# Tuning a minibinder against a nuclear transport factor 2 family protein

The binder covers a patch of helix, strand and loop on a nuclear transport factor 2 family protein from Echinicola. Methionines and aromatic rings make part of this surface hydrophobic, while charged side chains and exposed backbone offer polar partners. The 94-residue minibinder meets it mainly through its third helix. All structures and binding outcomes here are computed, not measured.

Target sequence: MTEKGKFLKSFNEAFANGDIKTVLDAMTDDVEWVIVGDKTILGKAAVQSELQQMMPKAPLKISLAQIITHGKEAAVSGKIKMKDESLYAFCDTYEFSGFKNPKIKKMVSFVIKVDQTA

Starting binder: MLEEIRARARRLLDIVRSGDYDNRELAQEFRELEALAEEHFRRAPAEPFTQHMKHNNVLSLIEAIISDLEKGDAPSEKIREDAESLYSVILNLQ

In silico complex, binder last:
């Protein structure tokens, strides 16, 4: 796994654990977070506000399927299970700020509720 | 229904801020708020993902406050912080 791959694995685990500080520390000050079909969040302060409102006290269960890295770009797919047993599938794309000490400059999230049972 | 939930959350926050309350009575007030929130969430779509996360956060915060009040050994500042967070999330529900 690449260094960016390890970085993204830790980033997604921090999100699932409600570790807002670690999530924010992984982003640039001018980060753009596009949640497709929902909202666009511009800047670290706005991301912090949104995370504070939506992050639960209890951790989510996350499983990562693929982590793909190439240059300053990456994609991560997986699933998140909520405490109420609802399941979401996601695919996030990332653009990093640089090569040596990269932070997330842009993140585009595709998050789709899936039905485990009919 | 959301306006009633917001109004109750504001009143409960004011009571918590005052520091002048009976723990058991206040816990019951939060249980009533929880019941209203659960009914609202049951009827309202929990989409998109961010809204669903906020619904779960509301319920998690209410349960934390109730637990702390019933145990009676939590610092008053922890209860106040959770009540402030709860009100903030409730204001931002859709």

Each variant is made from, and compared with, the best design so far.

## 1. F49->Y/N57->D/L61->F

The bottom line on F49->Y/N57->D/L61->F is much poorer predicted binding. Originally, binder F49 lies against target F15, M82, Y88 and V111, binder N57 hydrogen-bonds to target backbone, and binder L61 touches target K57. The variant cannot be placed reliably, so the cause is unclear, though burying a hydroxyl or putting an acid near backbone carbonyls could be costly.

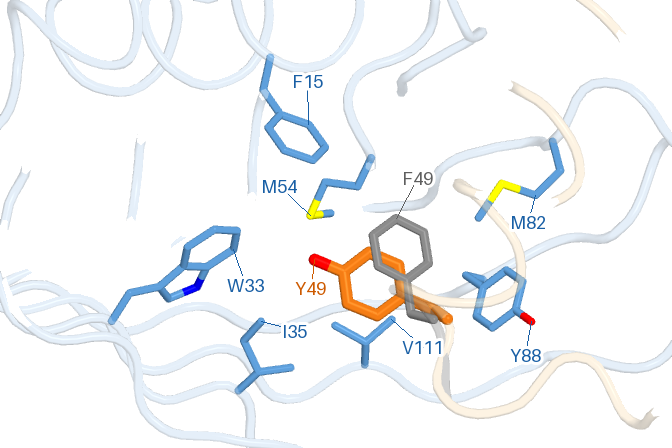
F49->Y near target F15, M82, Y88 and V111, with the old side chain gray, the new one orange and target residues blue. The close-ups each come from a single predicted structure, whose polar contacts are dashed; some don't hold up in repeat predictions, and the text doesn't count them.

## 2. M53->N

The sequence containing M53->N is predicted to bind more loosely. The binder's methionine in helix 3 reaches target M54, L60 and M82, whereas asparagine touches only M54. A short, polar side chain probably fills this hydrophobic site poorly, despite new contacts made by its neighbours.

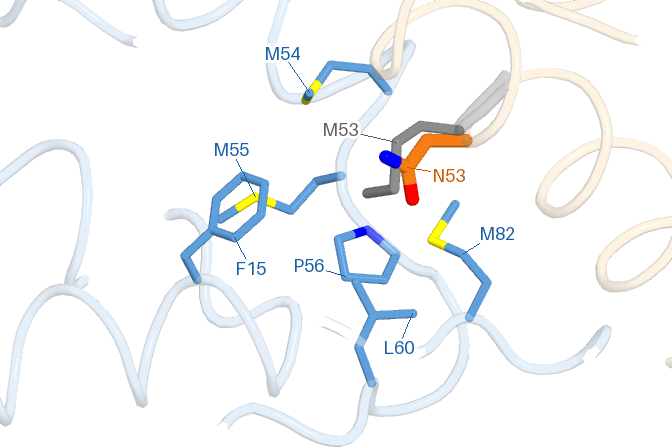
M53->N among target M54, L60 and M82.

## 3. K54->A

The K54->A variant is predicted to be about as good a binder as the starting design, which stays. Alanine gives up a salt bridge to target E50 and a hydrogen bond to target Q53, but also removes a positive charge near target K39. These effects may cancel, perhaps helped by new backbone hydrogen bonds elsewhere.

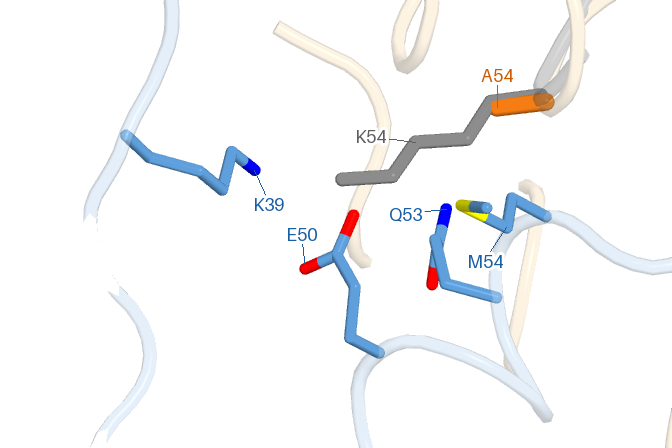
K54->A beside target K39, E50 and Q53.

## 4. H40->Y/F49->W/E63->D

Under H40->Y/F49->W/E63->D, the modelled interaction is essentially unaffected. Binder position 40, in helix 2, has no lasting target contact either way. The larger ring of W49 trades target M82 for M54 while keeping F15, Y88 and V111, and binder D63 gains a salt bridge to target K83. With no net benefit, none is kept.

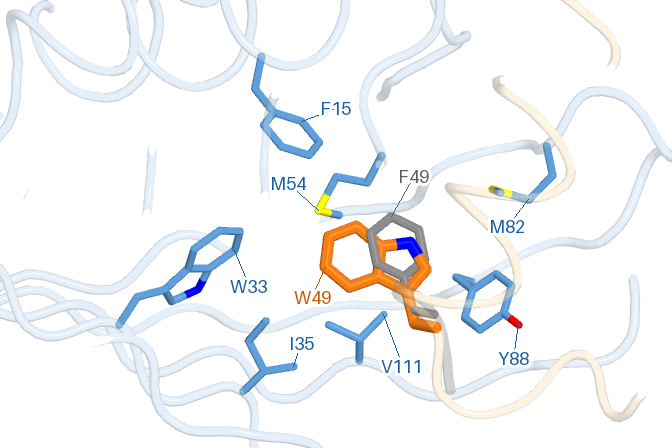
F49->W among target F15, M54, M82, Y88 and V111.

## 5. H52->R

For H52->R, the bottom line is little change in predicted binding. The binder's histidine rests on target M82 and Y88 and hydrogen-bonds to D84 and Y88; arginine keeps only the packing on Y88. New hydrogen bonds from the binder's backbone to target D38 may compensate. Histidine stays.

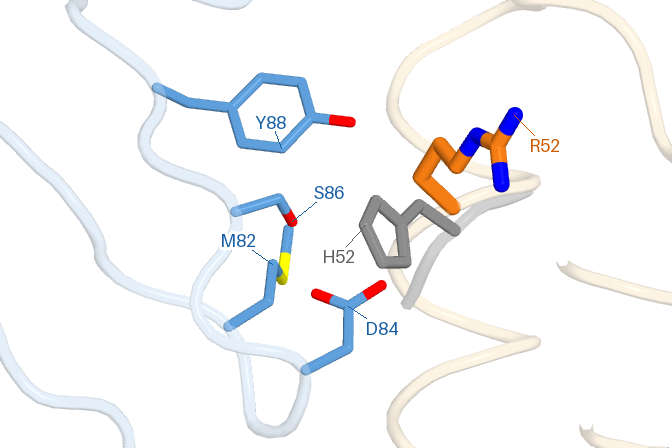
H52->R beside target M82, D84 and Y88.

## 6. N92->L

With N92->L, the sequence is expected to bind less tightly. Both side chains at this helix 4 position touch target Q53, but binder V89 loses its contact with that glutamine. Leucine may suit the polar partner less well, although the contacts give no firm explanation.

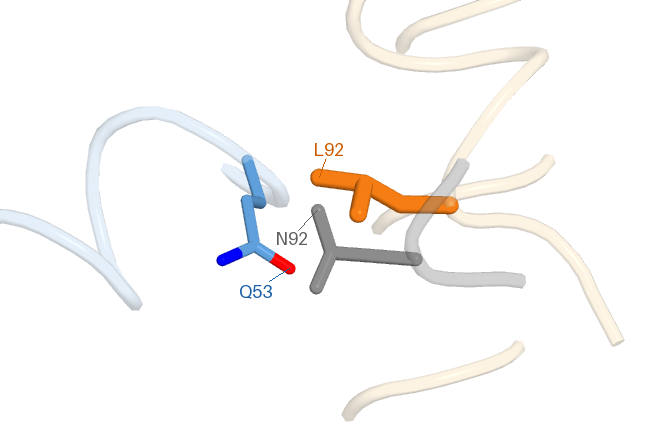
N92->L beside target Q53.

## 7. F49->W/K54->R/N57->K

The F49->W/K54->R/N57->K variant is predicted to be a better binder, and it becomes the best design so far. Binder W49 again exchanges target M82 for M54. Binder R54 preserves the salt bridge to target E50 but drops the hydrogen bond to Q53.

Binder K57 hydrogen-bonds to the backbone of target Q52 and M55, where asparagine used Q53 and M55, and also lies against target M54. Lysine suits such a site because its amine can donate to carbonyls while its hydrocarbon stem packs. All three substitutions carry forward, and none can be credited alone.

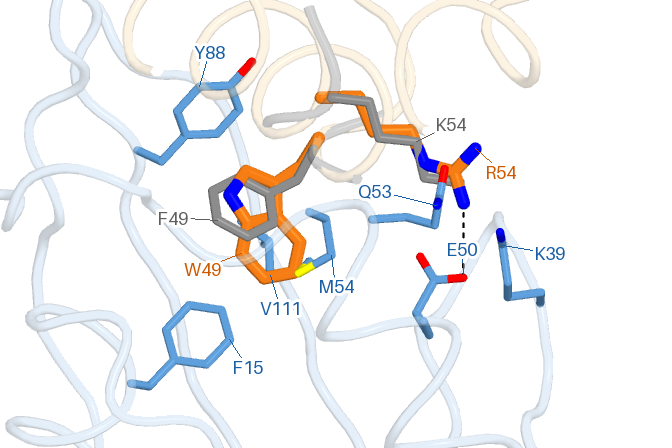
F49->W and K54->R near target F15, E50, M54 and Y88.

## 8. A46->P/T50->I/L61->Y

Under A46->P/T50->I/L61->Y, the modelled interaction is strongly disfavoured. Beforehand, binder loop residue A46 grazes target Y88, binder T50 touches target I35 and M54 and hydrogen-bonds to D38, and binder L61 rests on target K57. Isoleucine lacks threonine's hydroxyl, proline constrains the loop, and tyrosine adds bulk. Without a dependable model of the complex, these possible causes cannot be separated.

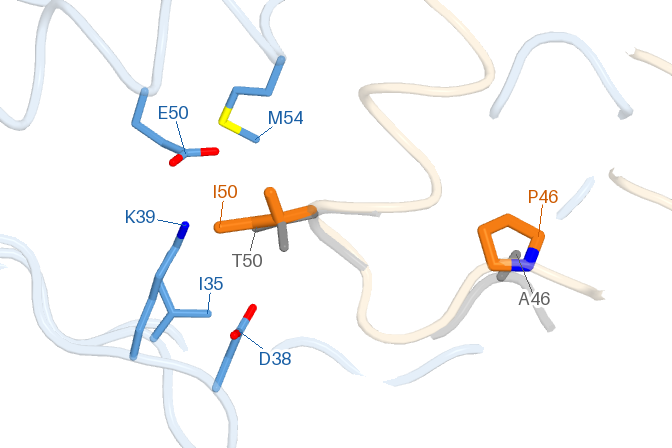
T50->I and A46->P, with target I35, D38 and M54.

## 9. A64->Q

The bottom line on A64->Q is poorer predicted binding. At this position in binder helix 3, alanine and glutamine both only brush target K57. The longer side chain gains nothing visible, and the contacts do not explain the decline.

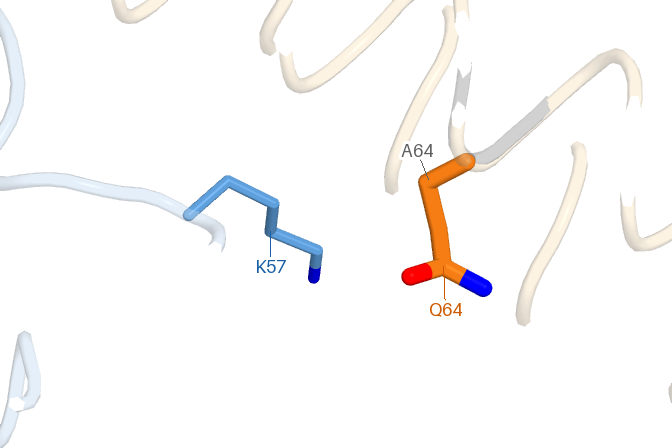
A64->Q beside target K57.

## 10. W49->F/K57->N/S88->D

The sequence carrying W49->F/K57->N/S88->D is predicted to bind more loosely. Binder F49 keeps target Y88 and V111 but loses F15 and M54. Binder N57 hydrogen-bonds to the backbone of target Q53 instead of Q52 and M55, while binder position 88 bonds to Q53 as either serine or aspartate. The result is consistent with W49 or K57 being useful, but the added acid may also matter.

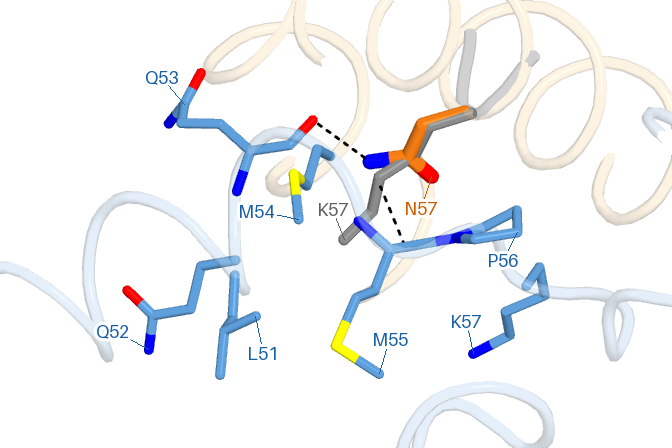
K57->N along target Q52, Q53, M54, M55 and P56.

## 11. P48->K

The P48->K variant is predicted to be a far better binder than the best design so far, and takes its place. In the loop before binder helix 3, proline only packs against target D38; lysine keeps that contact and adds a salt bridge. Binder W49 also now reaches target W33. Charge pairing is the likely benefit, and releasing proline's constraint may help the neighbouring tryptophan settle.

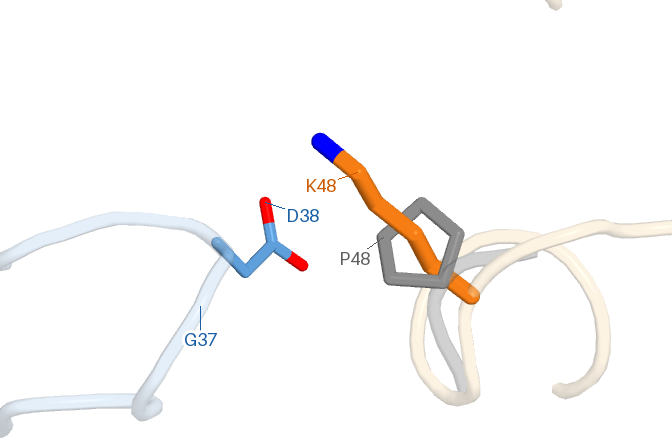
P48->K beside target G37 and D38.

## 12. M53->L/S60->K/L61->F

Under M53->L/S60->K/L61->F, the computed interaction is heavily disfavoured. Binder L53 holds target M54 and M82 but misses F15 and L60, which methionine reaches in this design. Binder positions 60 and 61 both lose touch with target K57, and the salt bridge from binder K48 disappears. Branched leucine may fit less well than flexible methionine, and the new lysine may repel target K57, but neither effect is isolated.

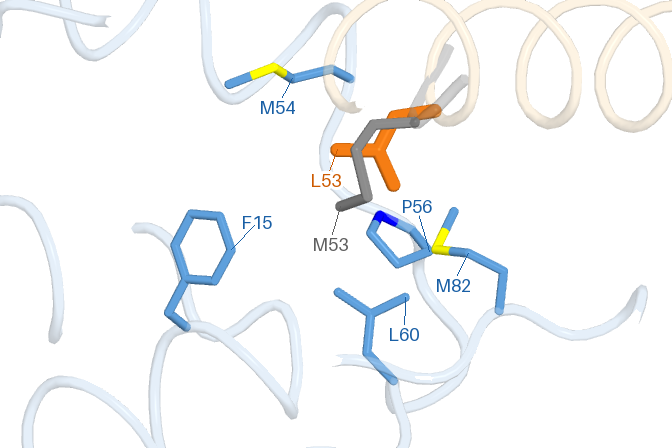
M53->L among target F15, M54, L60 and M82.

## 13. K48->E/H52->Y/L61->I

For K48->E/H52->Y/L61->I, the bottom line is much weaker predicted binding. Binder E48 replaces the salt bridge to target D38 with a close pair of negative charges. Binder Y52 keeps most of histidine's contacts but not the hydrogen bond to target Y88, and binder I61 still touches target K57. The charge reversal is the likeliest cause, though the others may contribute.

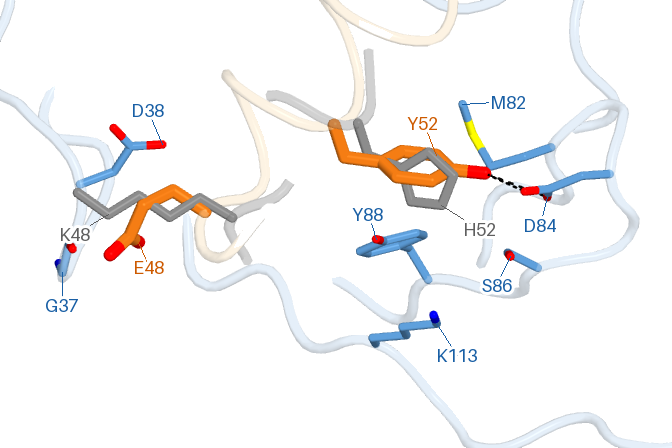
H52->Y and K48->E near target D38, M82, D84 and Y88.

## 14. E63->A

The sequence containing E63->A is expected to bind about as tightly as before. In the best design so far, binder E63 forms a salt bridge with target K83, which alanine hardly reaches. This pair seems to add little, as is common when water competes for the charges. Glutamate stays.

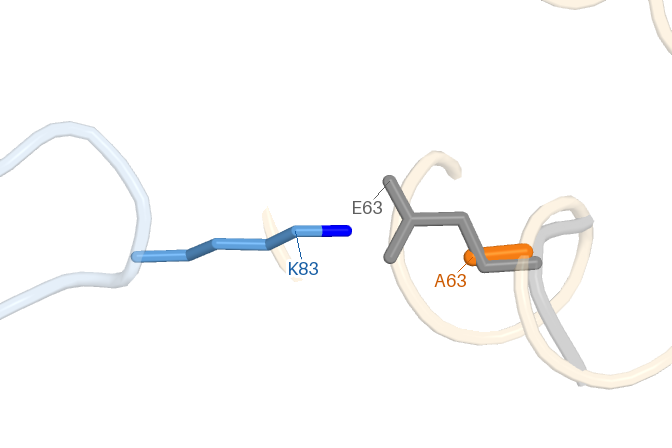
E63->A beside target K83.

## 15. K57->R/L59->G/D82->G

The K57->R/L59->G/D82->G variant is predicted to be a far worse binder than the best design so far. Binder R57 keeps the hydrogen bond to target Q52's backbone, loses the one to M55, and shifts its packing from M54 to Q53. Binder G82 gives up the salt bridge to target K57, and binder K48 loses its own to D38. Position 59 has no regular target contact either way, but glycines in helices 3 and 4 could loosen the binder's fold.

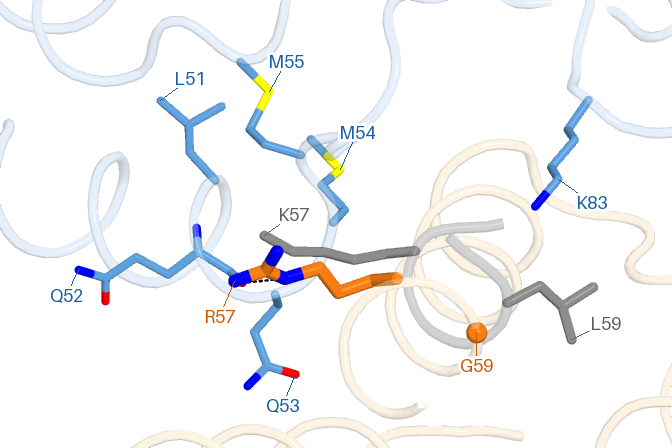
K57->R and L59->G, with target Q52, Q53, M54 and M55.

## 16. M53->N

Under M53->N, now applied to the design with K48 and W49, the modelled interaction is strongly disfavoured. Asparagine again touches only target M54, giving up F15, L60 and M82. Binder K48 also loses its salt bridge, and binder W49 leaves target W33. The penalty is larger than in variant 2, perhaps because methionine now supports those neighbouring contacts too.

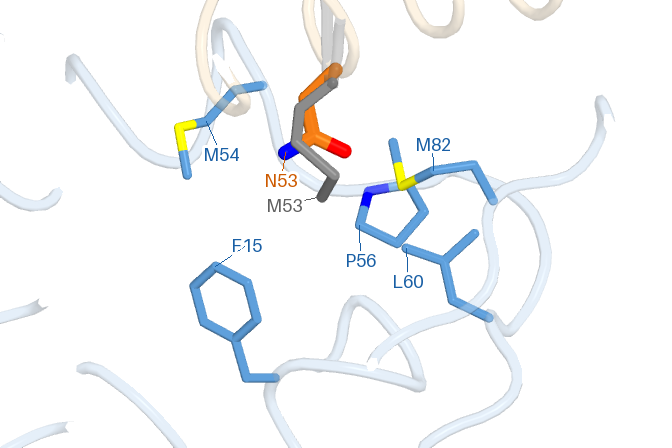
M53->N among target F15, M54, L60 and M82.

## 17. N56->H

The bottom line on N56->H is poorer predicted binding. The binder's asparagine hydrogen-bonds to the backbone of target K83. Histidine bonds to the backbone of target A58 instead and packs against P56, L60, M82 and K83. The wider contact may not repay the lost bond or the cost of burying a polar ring.

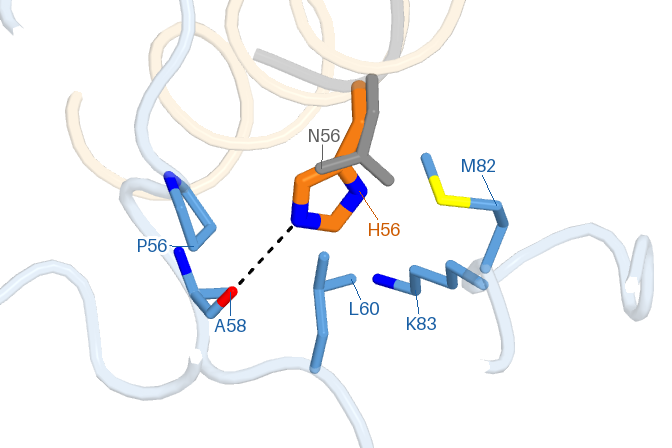
N56->H among target P56, A58, L60, M82 and K83.

## The resulting design

The best design overall is variant 11, which carries P48->K/F49->W/K54->R/N57->K. It has a confidently modelled interface and is predicted to bind far better than the start.

Final binder: MLEEIRARARRLLDIVRSGDYDNRELAQEFRELEALAEEHFRRAPAEKWTQHMRHNKVLSLIEAIISDLEKGDAPSEKIREDAESLYSVILNLQ

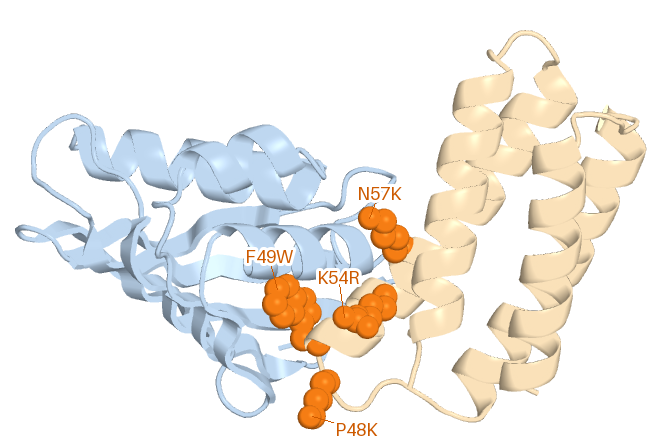
The whole final complex, with the target pale blue, the binder pale orange and side chains that differ from the start as orange spheres.

## What this target wants from a binder

The predictions favour a hydrophobic centre: a large aromatic at binder position 49, against target F15, W33, M54, Y88 and V111, and methionine at 53, reaching target F15, M54, L60 and M82. Beside it, they favour lysine at binder 48 to pair with target D38, the clearest gain from a single substitution.

Around that centre, the favoured design uses binder T50 to hydrogen-bond to target D38, and binder N56 and K57 to engage target backbone. Binder D82 pairs with target K57. Support for T50, K57 and D82 comes only from combined substitutions. Binder positions 52, 54 and 63 appear more forgiving, each accepting a single substitution with little predicted change.

The predictions argue against asparagine at binder 53, histidine at 56, glutamine at 64 and leucine at 92. Less directly, they discourage an acid at 48, aromatics at 61 and glycines within the helices.